# Mutating a minibinder against a NIPSNAP family protein

The target was a NIPSNAP family containing protein from Chloroflexota bacterium.

Target sequence: MGEWISEWRSRIVPLREKLGFRVLGAWTVDGTDQFVWIISYDGPKSWESADADYYASPERKAVDPDPARHLAHTQARLMSQAR

Starting binder sequence: SKAKYANAQREILKTLRDKGLIKSPLMLLMIARTLKDMLVKSAKDMTKADLKLMDKTIKELEKEVKENPKLNKEADAGFEIQIGLNPLKGAINQ

Here is the predicted structure of the unmutated complex.
Amino acid sequence: MGEWISEWRSRIVPLREKLGFRVLGAWTVDGTDQFVWIISYDGPKSWESADADYYASPERKAVDPDPARHLAHTQARLMSQAR
Amino acid sequence: SKAKYANAQREILKTLRDKGLIKSPLMLLMIARTLKDMLVKSAKDMTKADLKLMDKTIKELEKEVKENPKLNKEADAGFEIQIGLNPLKGAINQ
């Protein structure tokens, strides 16, 4: 848990923010292996385009060792309030 | 404890509201429902007490949404968020 949080906070968060995302927060569920994160984006691109640009960026590709190696799997849910 | 998932749901919602990051009761309700669904799918030790308390929080938000129709329509519109949940591998590495 601690190694994941340190790498996520030092490497992933700054890059997300540089590419136009805002990190609203991150939490652990005490006594579990669960990590929750929430990010936002308000344009002008679509979410899909901005997220694709993030994963395609040379900076994201250069993150080594990849922090994702700490994760068993990912659930992610996108949502917006209509209009 | 017996309510650790419900406590996490409440803490997340409180942080988002207190910091002014999410203003709409409707968006908070959507987040609360989504958190419950994701935690239920991932948790190995979810209890009936956790489920009941998470449902109570959702019901409180449903009431707030009903009582604040203007705030729901004007706050956070067009604002997209993503919630992620990740179990870690390192918890069992020995």

All structures and binding outcomes here were predicted by computer, and none was measured in the lab.

## Leu16→Ala and Leu35→Gly

Leu16, in the binder's first helix, rested against target Leu24, while Leu35, in its second helix, only grazed target Val36. With Leu16→Ala and Leu35→Gly, the binder was predicted to bind far less tightly than the starting design.

The mutant could not be placed reliably on the target. Removing both leucines and putting a flexible glycine in a helix may have undermined the binder's fold, though neither mutation was tested alone.

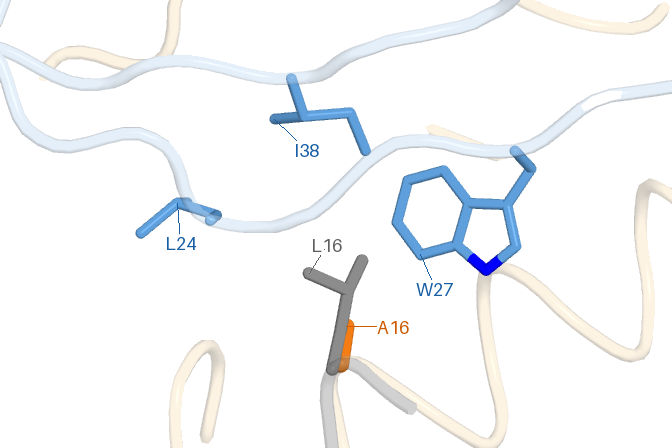
Leu16→Ala near target Leu24, Trp27 and Ile38, with the old side chain gray, the new one orange and target residues blue. Each close-up shows one of several predicted models, with close polar atoms joined by dashes; a bond that most other predictions lack is treated as absent in the text.

## Leu21→Met and Met38→Gln

Binder loop residue Leu21 touched target Leu24, and Met38, in the second helix, lay against target Gln75 and Arg77. Our model suggested that Leu21→Met with Met38→Gln left recognition of the target about the same.

Both replacements kept those contacts. Gln38 added a hydrogen bond to the backbone of target Gln75, apparently to little benefit, and the starting design was retained.

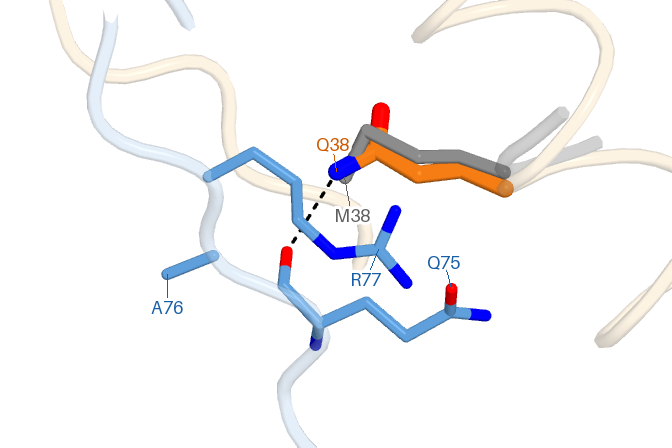
Met38→Gln beside target Gln75, Ala76 and Arg77.

## Asn86→Thr

Asn86, on the binder's strand, paired its backbone with target Phe35 and hydrogen-bonded to target Trp37, His73 and Thr74. The predicted verdict on Asn86→Thr was an improved binder, and it became the best design so far.

Threonine kept the pairing and the bond to Thr74 while adding packing against Phe35 and Trp37. Its branched side chain suits strands, and its methyl group probably fitted this aromatic patch better than an amide did.

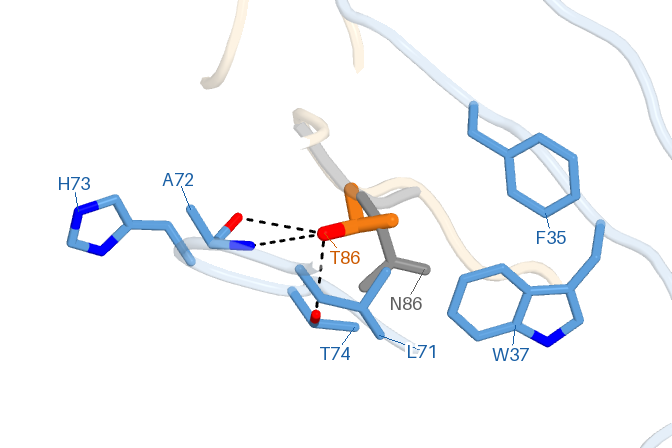
Asn86→Thr among target Phe35, Trp37, Leu71 and Thr74.

## Thr86→Tyr

The binder's Thr86 now nestled among target Phe35, Trp37, Leu71 and Thr74. When introduced into this binder, Thr86→Tyr had little effect on predicted binding.

Tyrosine kept that packing, reached target Trp4 and hydrogen-bonded to Trp37, but gave up bonds to target Ala72 and Thr74. The gains and losses may have cancelled, and threonine stayed.

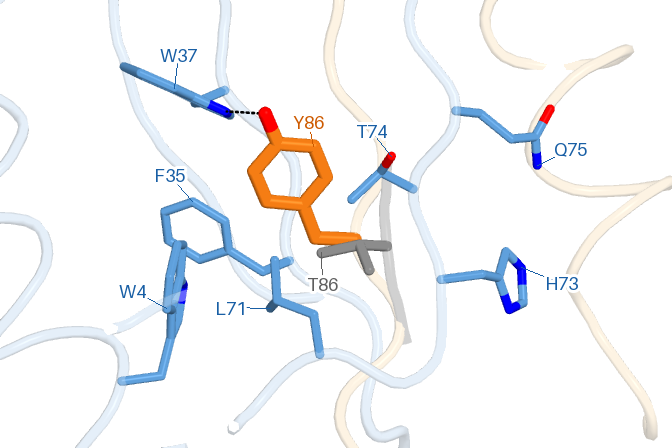
Thr86→Tyr among target Trp4, Phe35, Trp37 and Leu71.

## Asn72→Gly and Thr86→Asp

Asn72, in the binder's fourth helix, made a backbone hydrogen bond to target Gln81, while Thr86 sat against target Phe35 and Trp37. With Asn72→Gly and Thr86→Asp, the binder was expected to hold the target less tightly.

Gly72 made no lasting contact, and Asp86 bonded to Trp37 but lacked the aromatic packing that threonine and tyrosine shared. That loss, a partly buried charge or a loosened helix could each have been responsible.

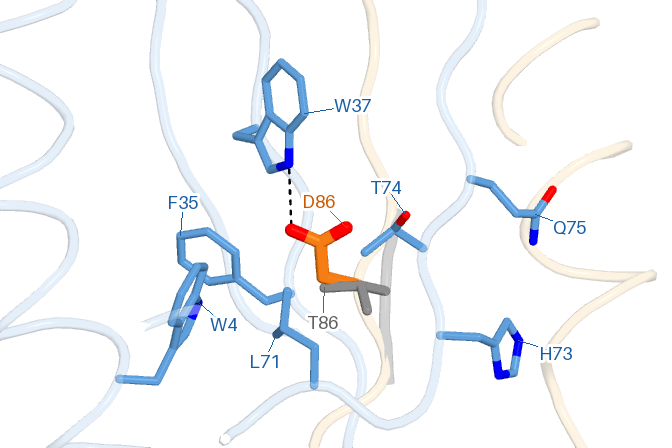
Thr86→Asp near target Phe35, Trp37, Leu71 and Thr74.

## Lys44→Thr

Lys44 sat in a binder loop without any persistent target contact. Our model suggested that Lys44→Thr made no real difference to recognition.

Threonine did not engage the target either, which probably explains the result, although the binder's strand lost some contact with target Leu71 and Ala72.

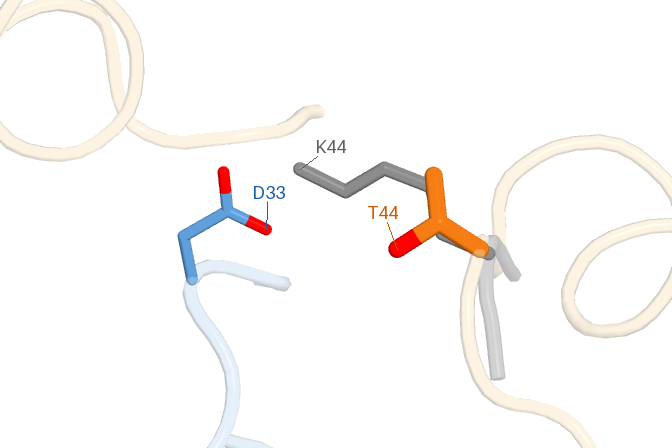
Lys44→Thr with target Asp33.

## Met30→Phe and Thr34→Tyr

In the binder's second helix, Met30 and Thr34 both touched target Met79, and Thr34 also met target Arg77. For Met30→Phe with Thr34→Tyr, the computed verdict was an equivalent binder.

Tyr34 kept the same partners, while Phe30 only brushed Met79. Nearby contacts came and went, so the larger rings seemed to redistribute the packing without improving it.

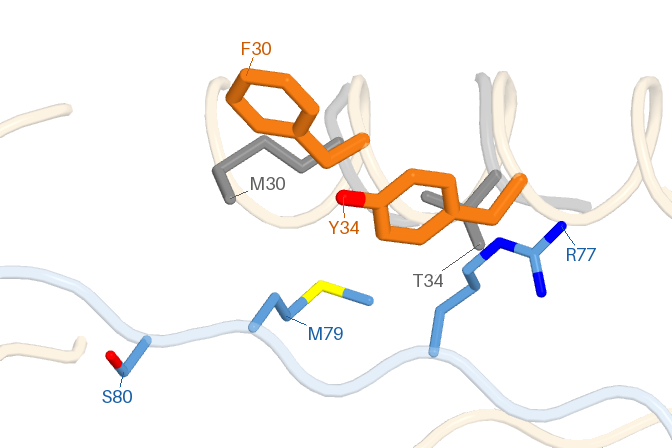
Met30→Phe and Thr34→Tyr beside target Arg77, Met79 and Ser80.

## Gly84→Glu and Pro87→Val

On the binder's strand, Gly84 paired with the backbone of target Trp37, and Pro87 with that of target Ala72. Introduced together, Gly84→Glu and Pro87→Val improved predicted binding, and both joined Thr86 in the best design so far.

Glu84 lay against target Trp37 and Thr74 and added a hydrogen bond to Trp37, while binder Thr86 lost its aromatic packing. Val87 touched target Gln34 and His73 and extended the backbone pairing to His73. Either mutation could have helped, since glycine makes a strand floppy and proline lacks a backbone NH to donate.

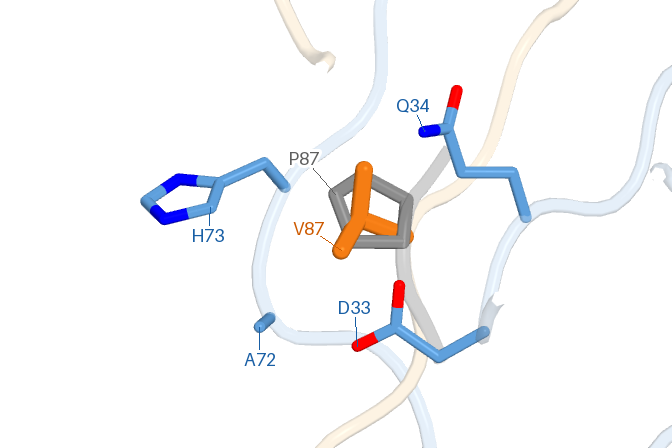
Pro87→Val between target Asp33, Gln34, Ala72 and His73.

## Glu80→Met and Ile83→Tyr

Binder strand residue Glu80 paired with target Tyr41, while Ile83 paired with target Arg77 and pressed against target Ile38 and Met79. With Glu80→Met and Ile83→Tyr, the modelled binder bound less tightly.

Both backbone pairings disappeared. Met80 touched target Trp47 and Leu78, but Tyr83 merely skimmed target Gln75. The tyrosine may have been too bulky for isoleucine's hydrophobic site, though this mutant could not separate the two mutations.

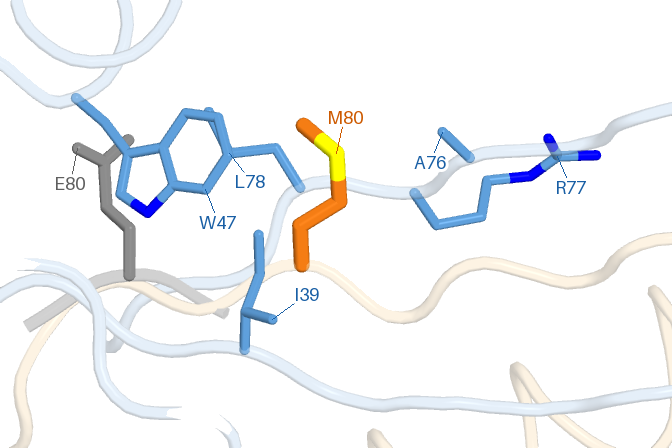
Glu80→Met near target Trp47 and Leu78, with the old binder overlaid on the new pose.

## Tyr5→Leu and Glu80→Leu

Tyr5, in the binder's first helix, covered target Val29 and Thr32, and Glu80 leaned on target Trp47 and Ser80. Our model suggested that Tyr5→Leu with Glu80→Leu did not appreciably affect recognition.

Leu5 made only glancing contacts, whereas Leu80 preserved glutamate's packing and backbone pairing. Neither the ring at position 5 nor the charge at position 80 seemed essential.

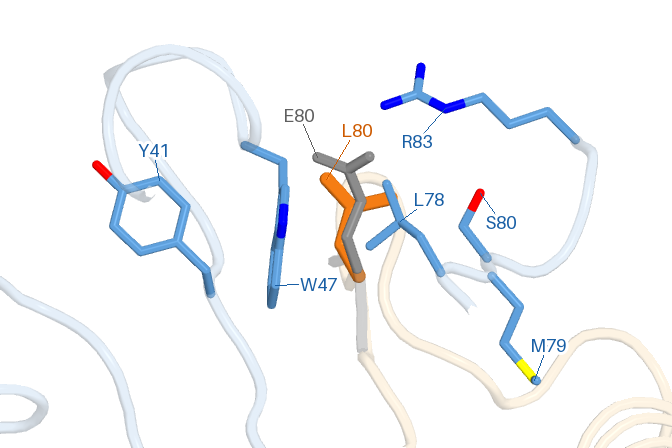
Glu80→Leu near target Tyr41, Trp47 and Ser80.

## Lys41→Leu and Gly78→His

Lys41, in the binder's second helix, touched target Gln75 and sat near the positive charge of target Arg77. Binder loop residue Gly78 grazed target Asp42. The prediction for Lys41→Leu with Gly78→His was a comparable binder.

Leu41 still touched Gln75, and His78 found no stable partner. Removing the like-charge pairing brought no evident gain, perhaps because water already screened it.

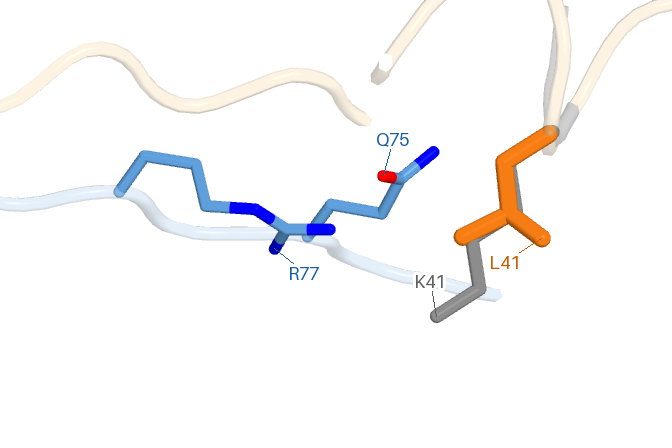
Lys41→Leu beside target Gln75 and Arg77.

## Thr86→Asn and Leu88→Val

On the binder's strand, Thr86 touched target Leu71 and hydrogen-bonded to target Thr74, while Leu88 lay against target Met1 and Trp4. When introduced into this binder, Thr86→Asn and Leu88→Val improved computed binding, giving a new best design so far.

Asn86 kept threonine's contacts and bonded to target Trp37, as binder Glu84 lost its side-chain bond there. Val88 kept leucine's partners with a shape better suited to a strand. Threonine's earlier advantage may have faded once its aromatic packing was gone, or valine may have outweighed a cost of restoring asparagine.

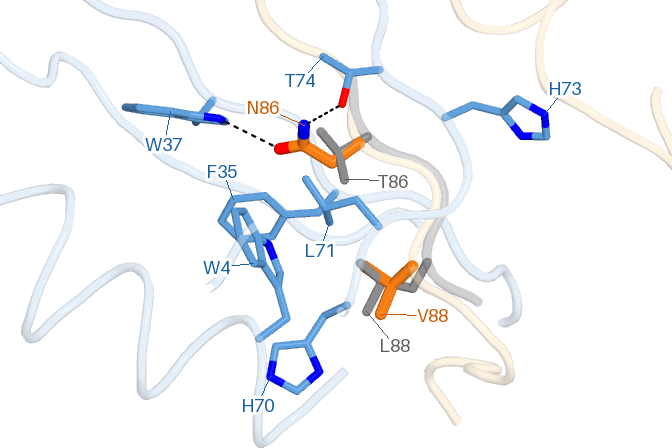
Thr86→Asn and Leu88→Val among target Trp4, Trp37, Leu71 and Thr74.

## Ile81→Ser and Leu85→Glu

Binder strand residue Ile81 fitted against target Ile38, Ser40 and Met79, and Leu85 against target Gln34 and Val36. With Ile81→Ser and Leu85→Glu, the binder was predicted to bind less tightly.

Ser81 retained only its backbone pairing. Glu85 kept leucine's contacts and added a hydrogen bond to target Gln75. Lost hydrophobic packing at position 81 was a likely cause, though placing a charge beside Val36 may also have hurt.

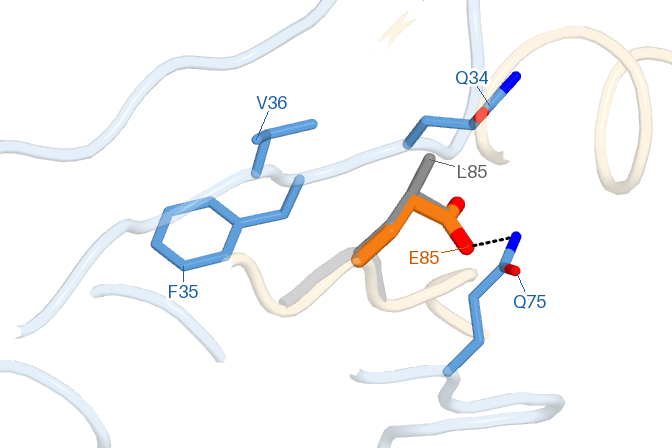
Leu85→Glu beside target Gln34, Val36 and Gln75.

## Glu80→His and Glu84→Ile

The binder's Glu80 contacted target Trp47 and Ser80, and its Glu84 contacted target Trp37 and Thr74. Our model suggested that Glu80→His with Glu84→Ile left recognition essentially unchanged.

His80 lay against target Tyr41 and Trp47 and hydrogen-bonded to Ser80, while Ile84 covered target Trp37 and Ile39. Both kept their backbone pairing, which probably mattered more here than negative charge.

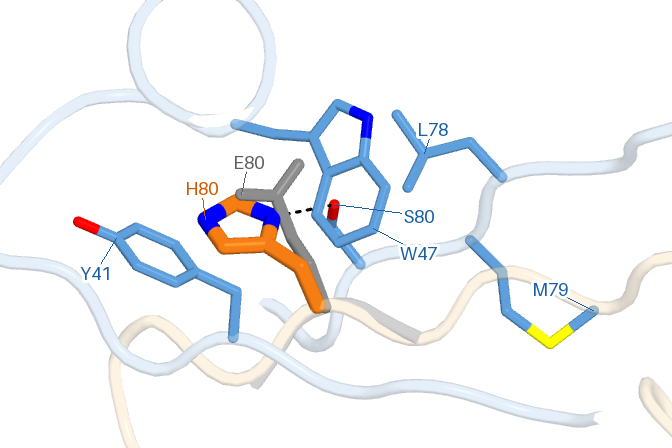
Glu80→His near target Tyr41, Trp47 and Ser80.

## Lys73→Thr

Lys73, in the binder's fourth helix, only just reached target Gln81. The modelled verdict on Lys73→Thr was an equivalent binder.

Threonine had no regular target contact, but there had been little to lose. Binder Asn93 also let go of target Thr28 and Thr32, hinting that this end of the chain contributed little.

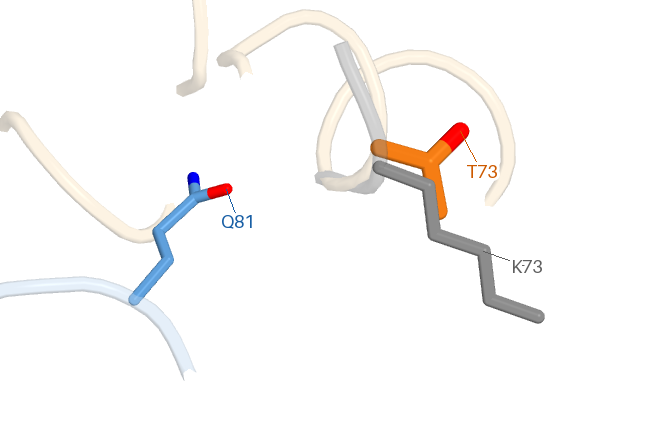
Lys73→Thr with target Gln81.

## Phe79→Ile and Lys89→Pro

These residues flanked the binder's strand. Phe79 touched target Ser40, while Lys89 bonded to the backbones of target Arg69 and His70 and lay along target Leu71 and Ala72. Together, Phe79→Ile and Lys89→Pro had little effect on predicted binding.

Ile79 made only light contacts, and Pro89 lost the hydrogen bonds but stayed against Leu71 and Ala72. The contacts did not explain why these losses were tolerated.

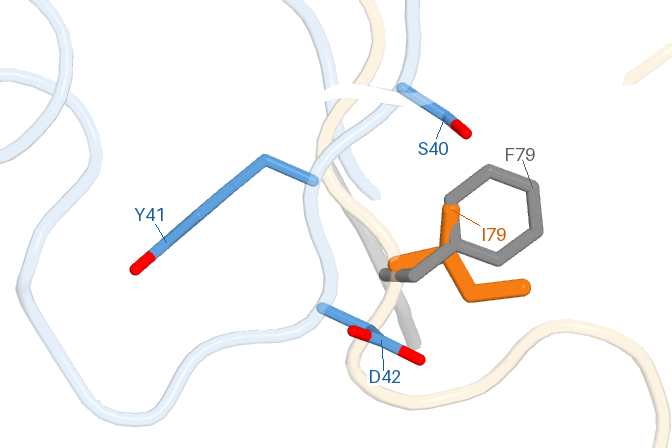
Phe79→Ile beside target Ser40, Tyr41 and Asp42.

## Gln82→Leu and Leu85→Gln

On the binder's strand, Gln82 paired with target Ile39 and touched target Trp47 and Ala76. Leu85 paired with target Gln75 and covered target Gln34 and Val36. With Gln82→Leu and Leu85→Gln, the binder was expected to bind less tightly.

The binder shifted on the target. Leu82 now paired with target Trp37, and Gln85 with target Ala72 and His73, as though the strand had slid by two residues. Swapping its polar and hydrophobic positions may have favored this different alignment.

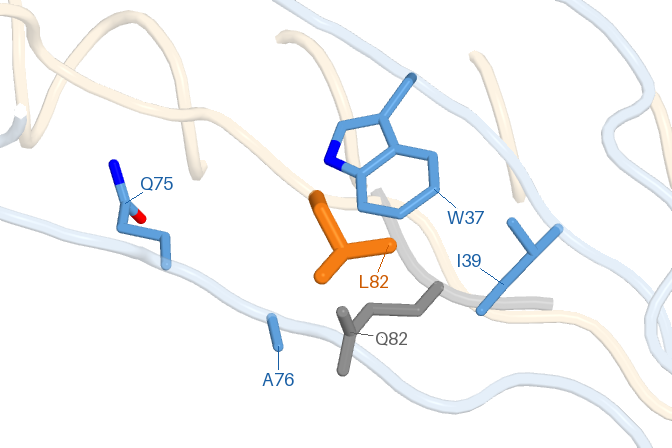
Gln82→Leu near target Trp37, Ile39 and Ala76, with the old binder overlaid on the new pose.

## Val87→Lys

Binder strand residue Val87 paired with target Ala72 and His73 and rested against the histidine. Our model suggested that Val87→Lys made little difference to recognition.

Lysine preserved those contacts and also touched target Asp33. Backbone pairing seemed to count for more than side-chain identity here, and valine was retained.

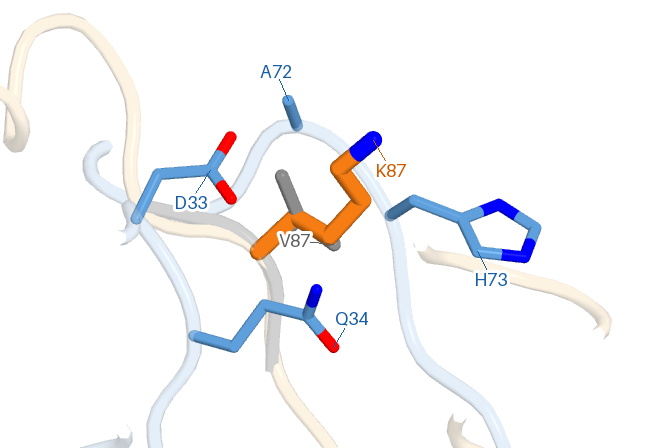
Val87→Lys between target Asp33, Gln34, Ala72 and His73.

## The best design: Gly84→Glu, Pro87→Val and Leu88→Val

The best design overall came from the Thr86→Asn and Leu88→Val mutant, and its predicted binding was far better than that of the start. With position 86 back at asparagine, it differed only by Gly84→Glu, Pro87→Val and Leu88→Val.

Final binder sequence: SKAKYANAQREILKTLRDKGLIKSPLMLLMIARTLKDMLVKSAKDMTKADLKLMDKTIKELEKEVKENPKLNKEADAGFEIQIELNVVKGAINQ

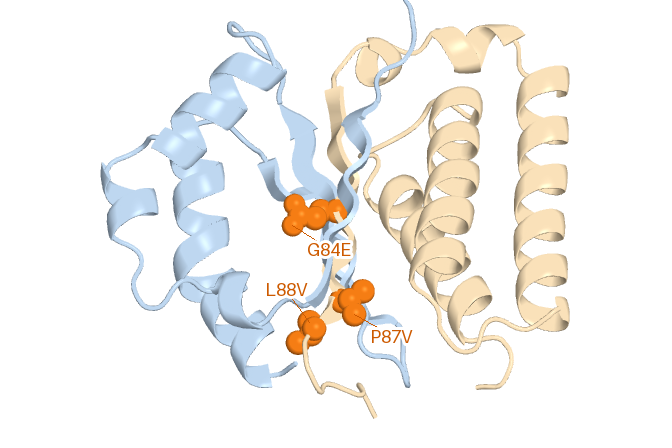
The final complex, with the target pale blue, the binder pale orange and side chains that differ from the start as orange spheres.

## What this target wants from a binder

The predictions favored a binder strand, residues 80 to 88, pairing with target Asp33 to Tyr41 on one side and target Ala72 to Met79 on the other. They favored aliphatic side chains at binder positions 81, 83 and 85, covering target Val36, Ile38 and Met79, with a polar glutamine retained at 82.

Further along, the better designs had a side chain at 84 that reached target Trp37, a neutral hydrogen-bonding residue at 86, a free backbone NH at 87 and valine at 88. Position 80 accepted glutamate, leucine or histidine. The binder's helices added cover over target Leu24, Trp27, Val29, Arg77 and Met79, but none of the helix or loop mutants improved predicted binding.

The changes to avoid all came from paired mutations, so individual blame remained uncertain. The predictions argued against stripping out binder Leu16 and Leu35, shrinking Ile81, crowding position 83, combining Gly72 with Asp86, or swapping the polar and hydrophobic residues at 82 and 85.